Biochemist: The target is a histidine kinase dimerization/phosphoacceptor domain-containing protein from Bacillaceae.

Target sequence: MKRRNVKYGVFISVLAIIAFLSRKKSKSALKQFSKRIEDLTIMEEKNQASQDLHNSIGQTFTSVITSLDALPFLMKKSPEEAEKNINEMANLARKGLDEVRKTIHY

Starting minibinder: SIEEELEELIEENIEEFKALVRERTAGASKQKAKRIALNLARAQIRKFYRELAELLEEAVENGEITEAEAKEEEPIARYRFLMKVNKVLAAV

This is the structural model for those sequences.
């Protein structure tokens, strides 16, 4: 009788400890999950901003290279269009530099 | 004429690009609209360069222009198209 009651007391105590640890583990898991969501959100924002900058810079360089490739032929065919080409390249380069400065905070 | 064919190709591609930008950026935030438009621009530029090369190759094969003339026209057409693309992108 007494030994049987001691066994049930120990068993109930073990179940209470397991239930307590399971509840504590659940709160820890929620904190961990919340932190991971926050970290992934911050990483996604940095990755998106980096990709947006890369794409914008890519368009700027594509435009400058394309303009430079055309320039020798434009100088022969249409000097007025060649002058416009040079001015547009300068403007595109300035806008591209400003975009980089805004993103990486020079 | 080759000049007319090039101008038509440029206009066709730019009108297609404008329509895609309007459709795909409807209701988007300014930052998302710029992202969408840049991706569409890259795709349209690739398409235009392919079609331009095909047009010039056919014009050389059928004797309308020389290969030397095609090498002169291709950079100019690329430049003219890209300036129109940039004008659309600036308006986004």
């Amino acid at each position: 009788m007494k030994r049987r009651n001691v066994k049930y007391g120990v068993f109930i105590s073990v179940l209470a400890i397991i239930a307590f640890l399971s509840r504590k583990k659940s709160k820890s898991a929620l904190k961990q999950f919340s932190k991971r969501i926050e970290d992934l959100t911050i990483m996604e924002e940095k990755n998106q901003a980096s990709q947006d900058l890369h794409n914008s810079i890519g368009q700027t360089f594509t435009s400058v290279i394309t303009s430079l490739d055309a320039l020798p032929f434009l100088m022969k065919k249409s000097p007025e269009e060649a002058e416009k080409n040079i001015n547009e390249m300068a403007n595109l380069a300035r806008k591209g530099l400003d975009e980089v400065r805004k993103t990486i905070h020079y | 004429s080759i000049e007319e064919e090039l101008e038509e190709l440029i206009e066709e591609n730019i009108e297609e690009f404008k329509a895609l930008v309007r459709e795909r950026t409807a209701g988007a935030s300014k930052q998302k609209a710029k992202r969408i438009a840049l991706n569409l621009a890259r795709a349209q530029i690739r398409k235009f360069y392919r079609e331009l090369a095909e047009l010039l190759e056919e014009a050389v094969e059928n004797g309308e222009i020389t290969e030397a003339e095609a090498k002169e026209e291709e950079p100019i057409a690329r430049y003219r198209f890209l300036m129109k693309v940039n004008k659309v992108l600036a308006a986004v």

Structural biologist: All structures and outcomes here are computed predictions, untested by experiment.

Biochemist: What happens with Arg35Gln/Arg42Ala in the binder's second helix?

Structural biologist: Arg35 rests against target Gln48 and forms a salt bridge with Asp52, while Arg42 grazes target Asn55. The pair scores below the starting design, which remains the current lead. Gln35 only brushes Asp52 and Ala42 has no stable partner, so the lost bridge may contribute.

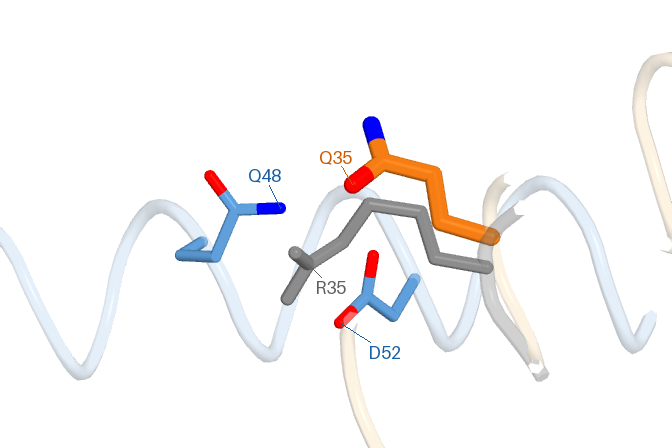
Arg35Gln near target Gln48 and Asp52, with the old side chain gray, the new one orange and target residues blue. Throughout, dashed lines are the polar contacts of just the one model drawn; the text counts only contacts that most of the models share.

Biochemist: And Glu73Asp/Arg80Glu, in the third helix?

Structural biologist: The originals form salt bridges with target Lys77 and Glu81, respectively. This scores below the lead, with no reliable pose. Shortening one partner and reversing the other's charge could disrupt both bridges.

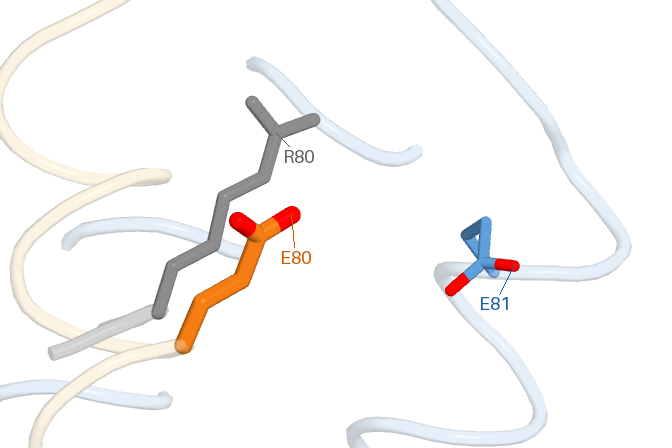
Arg80Glu beside target Glu81.

Biochemist: What about Glu72Ile/Arg80Leu?

Structural biologist: Glu72 lies against target Phe73, and Arg80 pairs with target Glu81. The variant scores far below the lead and cannot be placed with confidence. Losing the bridge may matter, but the substitutions' effects are inseparable here.

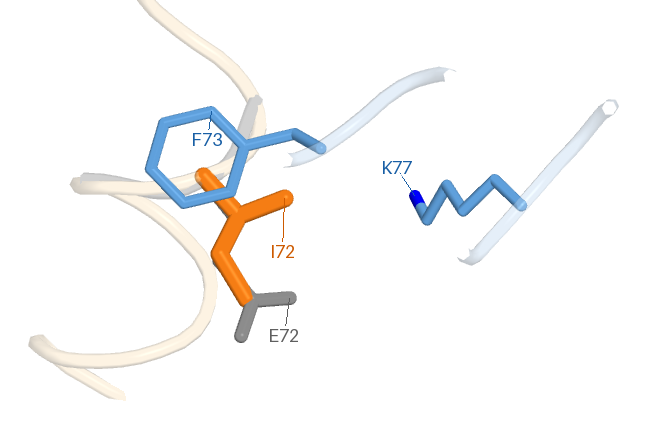
Glu72Ile, laid onto the earlier design's pose, near target Phe73 and Lys77.

Biochemist: How does Lys71Gly/Ile76Met fare?

Structural biologist: Lys71 skims target Phe73, while Ile76 sits against target Phe73 and Leu74. It scores below the lead. Met76 keeps those partners and adds target Lys77, but binder Tyr79 loses target Glu81. Glycine may also destabilize the helix.

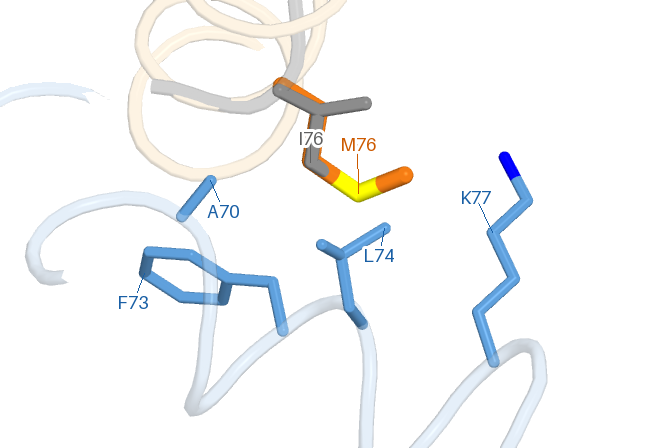
Ile76Met among target Ala70, Phe73, Leu74 and Lys77.

Biochemist: What does Asn39Gln do?

Structural biologist: Asn39, in the second helix, just reaches target Asn55. This trial scores about level with the lead and is not kept. Gln39 makes no lasting contact, suggesting the position contributes little.

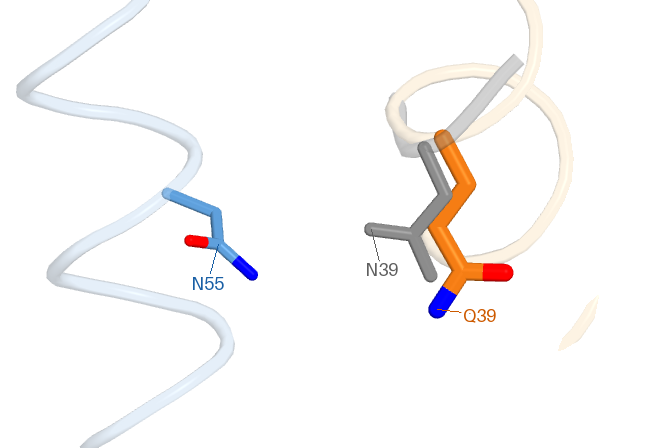
Asn39Gln near target Asn55.

Biochemist: And Glu72Tyr?

Structural biologist: Glu72 leans on target Phe73, and its replacement scores below the lead. Tyrosine touches target Phe73, Lys76 and Lys77 and hydrogen-bonds to the Lys77 backbone. However, binder Arg80 now sits near Lys77, so repulsion between positive charges may outweigh the added contact.

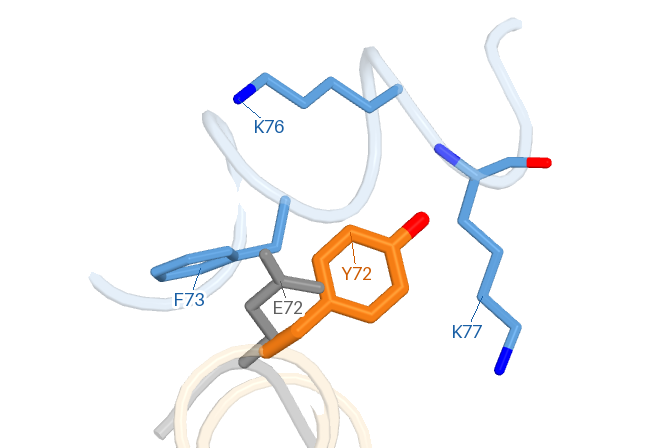
Glu72Tyr with target Phe73, Lys76 and Lys77.

Biochemist: What comes of Ile76Leu/Tyr79Phe?

Structural biologist: Ile76 covers target Phe73 and Leu74; Tyr79 spans target Ser67, Ala70, Leu74, Glu81 and Asn85. Together the substitutions score far below the lead, leaving no trustworthy pose. This patch may be sensitive to side-chain branching, the missing hydroxyl, or both.

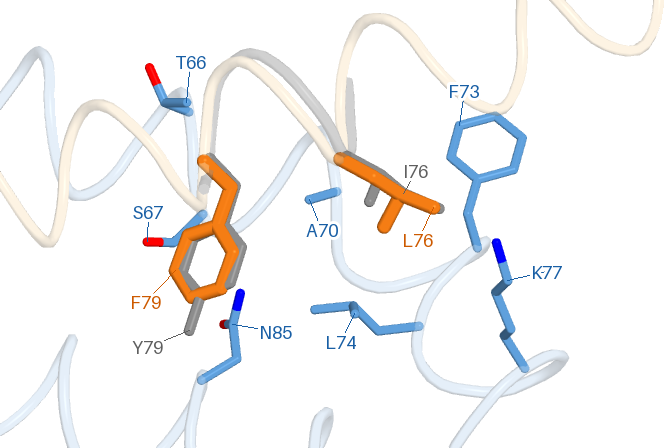
Ile76Leu/Tyr79Phe amid target Thr66, Ser67, Ala70, Phe73, Leu74, Lys77 and Asn85.

Biochemist: How about Leu38Met?

Structural biologist: From the second helix, Leu38 meets target Ser56 and Gln59. The result is roughly a tie, so the lead stands. Met38 retains only Gln59, which binder Leu89 stops touching; those lost contacts seem dispensable.

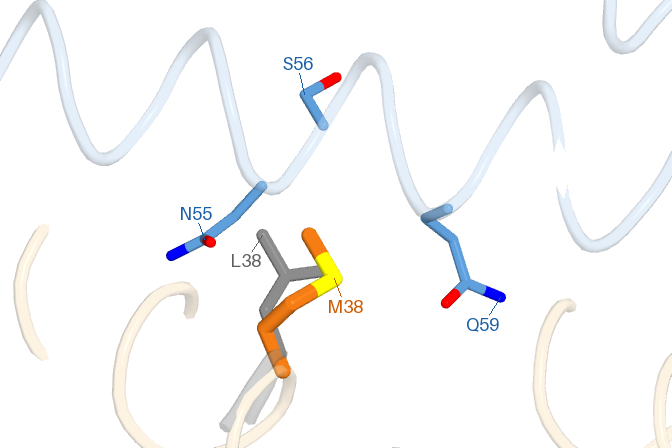
Leu38Met near target Asn55, Ser56 and Gln59.

Biochemist: And Glu72Tyr/Leu82Phe?

Structural biologist: Glu72 contacts target Phe73, and Leu82 lies along target Thr62, Ser63 and Thr66. The combination scores below the lead. Phe82 keeps leucine's partners, while Tyr72 hydrogen-bonds to the backbone of target Phe73 and Lys77. Binder Arg80 again approaches Lys77, so the same repulsion may apply.

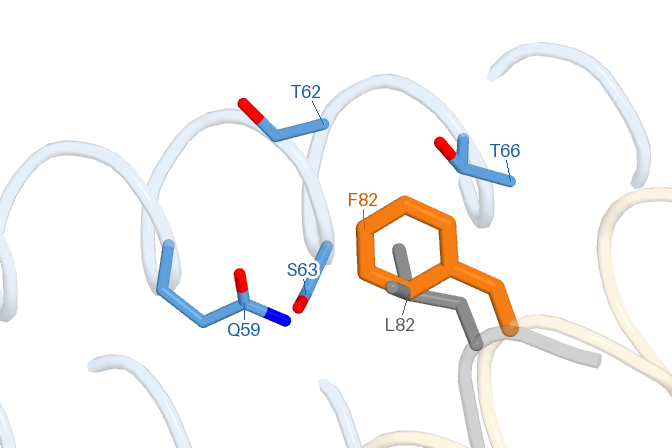
Leu82Phe alongside target Gln59, Thr62, Ser63 and Thr66.

Biochemist: What happens with Asn86Pro?

Structural biologist: Asn86 hydrogen-bonds to target Gln59 and Ser63. Proline scores far below the lead, and no dependable pose emerges. Lacking a backbone amide hydrogen, it probably disrupts the third helix.

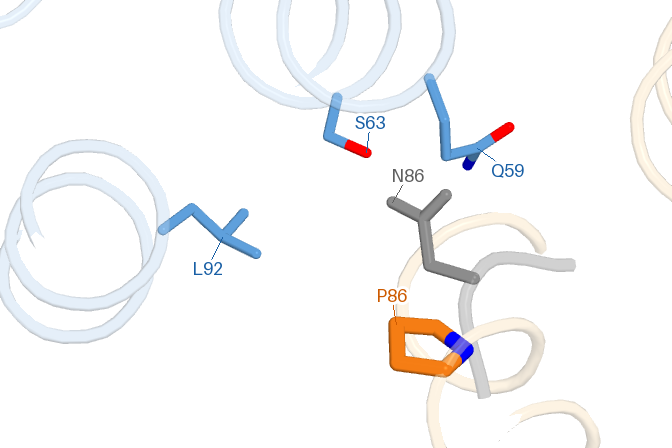
Asn86Pro near target Gln59, Ser63 and Leu92.

Biochemist: What about Arg80Val?

Structural biologist: Arg80 bridges to target Glu81. With valine, the design scores below the lead. Val80 finds no consistent partner, and binder Tyr79 also loses Glu81. This single substitution suggests that arginine's reach and charge matter.

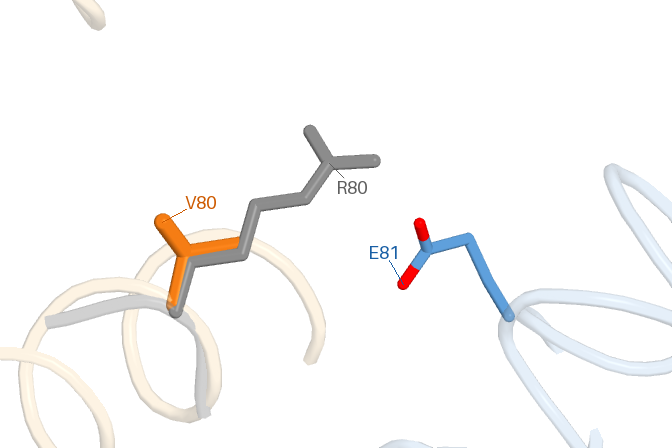
Arg80Val beside target Glu81.

Biochemist: And Tyr79Trp?

Structural biologist: Tyr79 lies across target Ser67, Ala70, Leu74, Glu81 and Asn85. Tryptophan scores above it, and this design becomes the current lead. Trp79 preserves those contacts and reaches target Lys84; its larger ring system probably fills the site more fully.

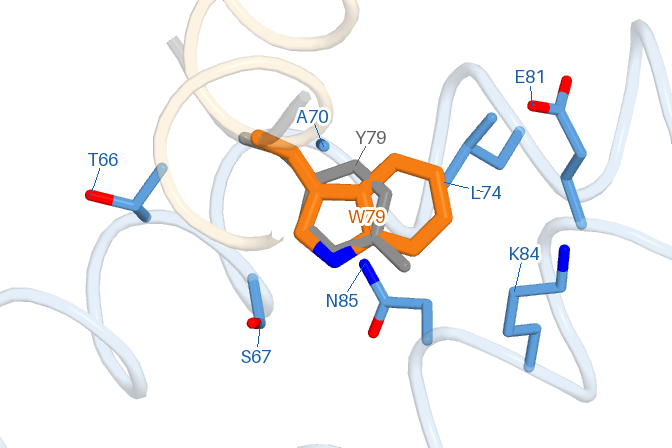
Tyr79Trp among target Thr66, Ser67, Ala70, Leu74, Glu81, Lys84 and Asn85.

Biochemist: With Trp79 in place, what does Arg80Asp do?

Structural biologist: Arg80 still pairs with target Glu81. Aspartate scores far below the new lead, without a credible pose. It likely turns attraction into repulsion, and it fits the setbacks whenever Arg80 is replaced.

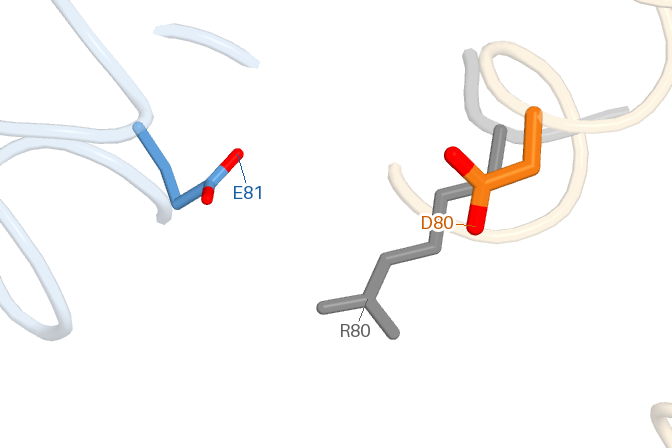
Arg80Asp beside target Glu81.

Biochemist: How does Leu82Gln/Asn86Thr fare?

Structural biologist: Leu82 touches target Thr62, Ser63 and Thr66; Asn86 bonds to target Gln59 and Ser63. The pair scores about even with the lead and is set aside. Gln82 hydrogen-bonds to target Ser63 and Ser67, while Thr86 merely grazes target Leu92. Binder Gln31 and Leu89 lose target Asp52 and Gln59, respectively. The new bonds may offset the losses.

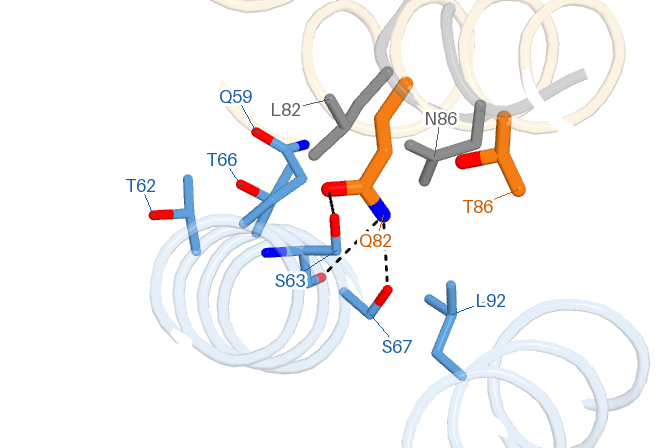
Leu82Gln/Asn86Thr with target Gln59, Thr62, Ser63, Thr66, Ser67 and Leu92.

Biochemist: And Trp79Ala/Met83Arg?

Structural biologist: Trp79 covers the patch around target Ala70 and Leu74, and Met83 meets target Glu88. This scores far below the lead. Ala79 scarcely reaches the target. Arg83 forms salt bridges with target Glu81 and Glu88 but sits near positive Lys84. The bridges apparently cannot make up for the missing ring, though repulsion could contribute too.

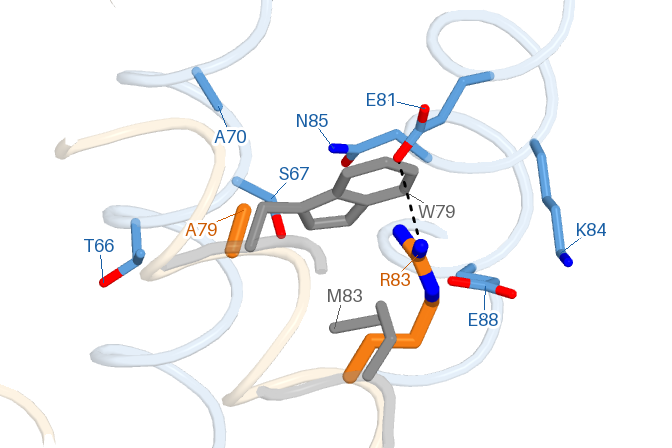
Trp79Ala/Met83Arg amid target Thr66, Ser67, Ala70, Glu81, Lys84, Asn85 and Glu88.

Biochemist: What comes of Leu82Ile/Asn86His?

Structural biologist: Leu82 rests on target Thr62, Ser63 and Thr66, with Asn86 bonded to target Gln59 and Ser63. The outcome is essentially unchanged, so the lead stays. Ile82 drops Thr62, while His86 bonds to Ser63 and touches target Leu92. Binder Gln31 and Leu89 again lose their partners, yet this region seems to accept alternatives.

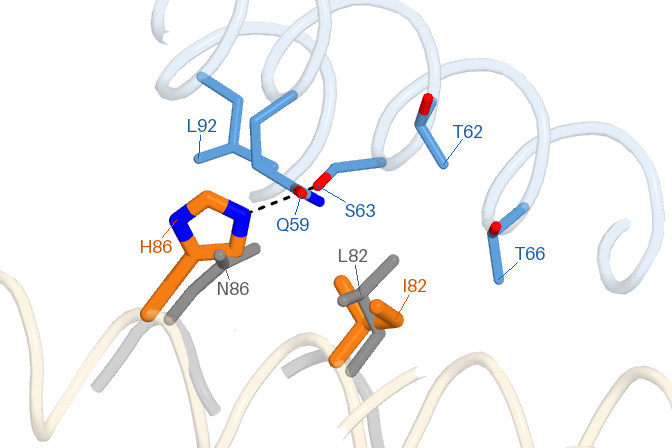
Leu82Ile/Asn86His near target Gln59, Thr62, Ser63, Thr66 and Leu92.

Biochemist: How about Pro75Ala/Leu82Met?

Structural biologist: Pro75 sits against target Asp69, Ala70 and Phe73, and Leu82 against target Thr62, Ser63 and Thr66. The pair scores above the lead, and both substitutions carry forward. Ala75 keeps Ala70 and Phe73, and Met82 only Ser63, so the contacts don't explain the gain. Alanine may steady the helix, but neither substitution appears alone.

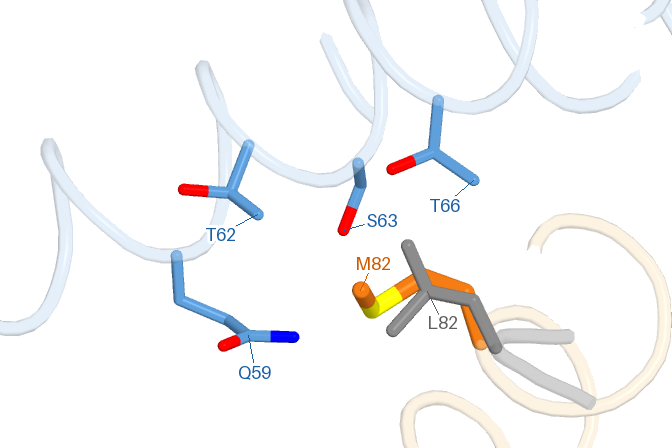
Leu82Met alongside target Gln59, Thr62, Ser63 and Thr66.

Biochemist: And Glu72Asp/Val85Lys?

Structural biologist: Glu72 contacts target Phe73, and Val85 brushes target Gln59. This variant scores far below the current lead. Asp72 retains Phe73, and Lys85 skims target Gln59 and Ser63. Elsewhere, binder Leu38, Tyr49 and Asn86 lose target Ser56, Thr66 and Leu92, respectively, suggesting the binder shifts.

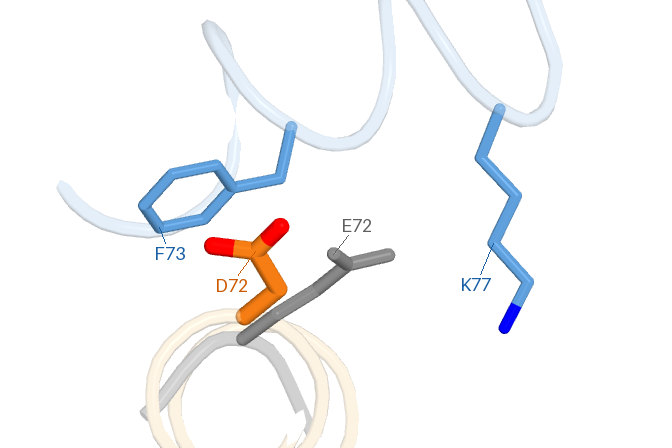
Glu72Asp near target Phe73 and Lys77.

Biochemist: What does Arg42Gln/Lys71His do?

Structural biologist: Arg42 has no persistent partner in this lead, and Lys71 grazes target Phe73. The pair scores about the same and is not adopted. Gln42 brushes target Asn55 and His71 settles against Phe73, apparently too peripheral to add much.

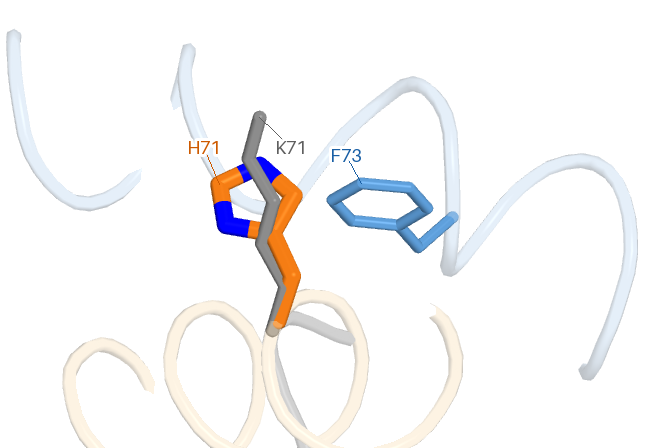
Lys71His beside target Phe73.

Biochemist: Which design is best overall?

Structural biologist: The one carrying Pro75Ala/Tyr79Trp/Leu82Met, which scores far above the start and has a confidently predicted interface.

Its sequence: SIEEELEELIEENIEEFKALVRERTAGASKQKAKRIALNLARAQIRKFYRELAELLEEAVENGEITEAEAKEEEAIARWRFMMKVNKVLAAV

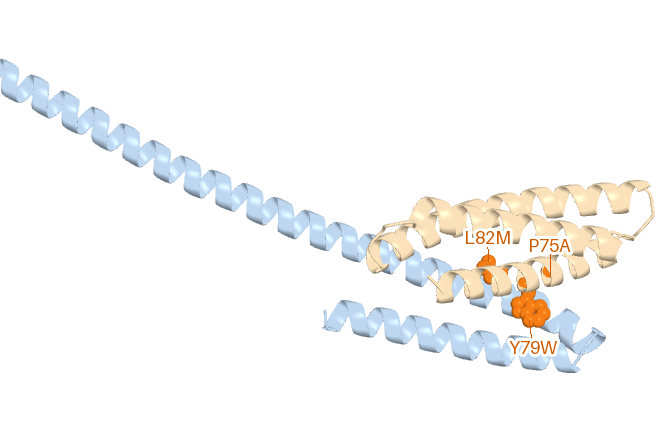
The final complex, with the target pale blue, the binder pale orange and side chains that differ from the start as orange spheres.

Biochemist: What does this target want from a binder?

Structural biologist: The predictions favor an interface carried mainly by the binder's third helix. They prefer a large aromatic at 79, with tryptophan the best tried, over target Ala70 and Leu74. Nearby, binder Ala75 and Ile76 supply nonpolar contact around target Phe73. Complementary charges flank this patch: binder Arg80 pairs with target Glu81, and binder Glu73 with target Lys77. Glutamate is also preferred at binder position 72.

Binder positions 82 and 86, facing target Ser63, accept several combinations, with methionine and asparagine in the best design. On the second helix, the predictions favor keeping Arg35 against target Asp52, and Tyr49 supplies a hydrogen bond to target Thr66.

They disfavor replacing binder Arg80, tyrosine at 72 and proline at 86. Smaller side chains at 79 also fare badly, though only paired substitutions show that. Extra contacts alone do not ensure better predicted binding, particularly when they bring like charges together.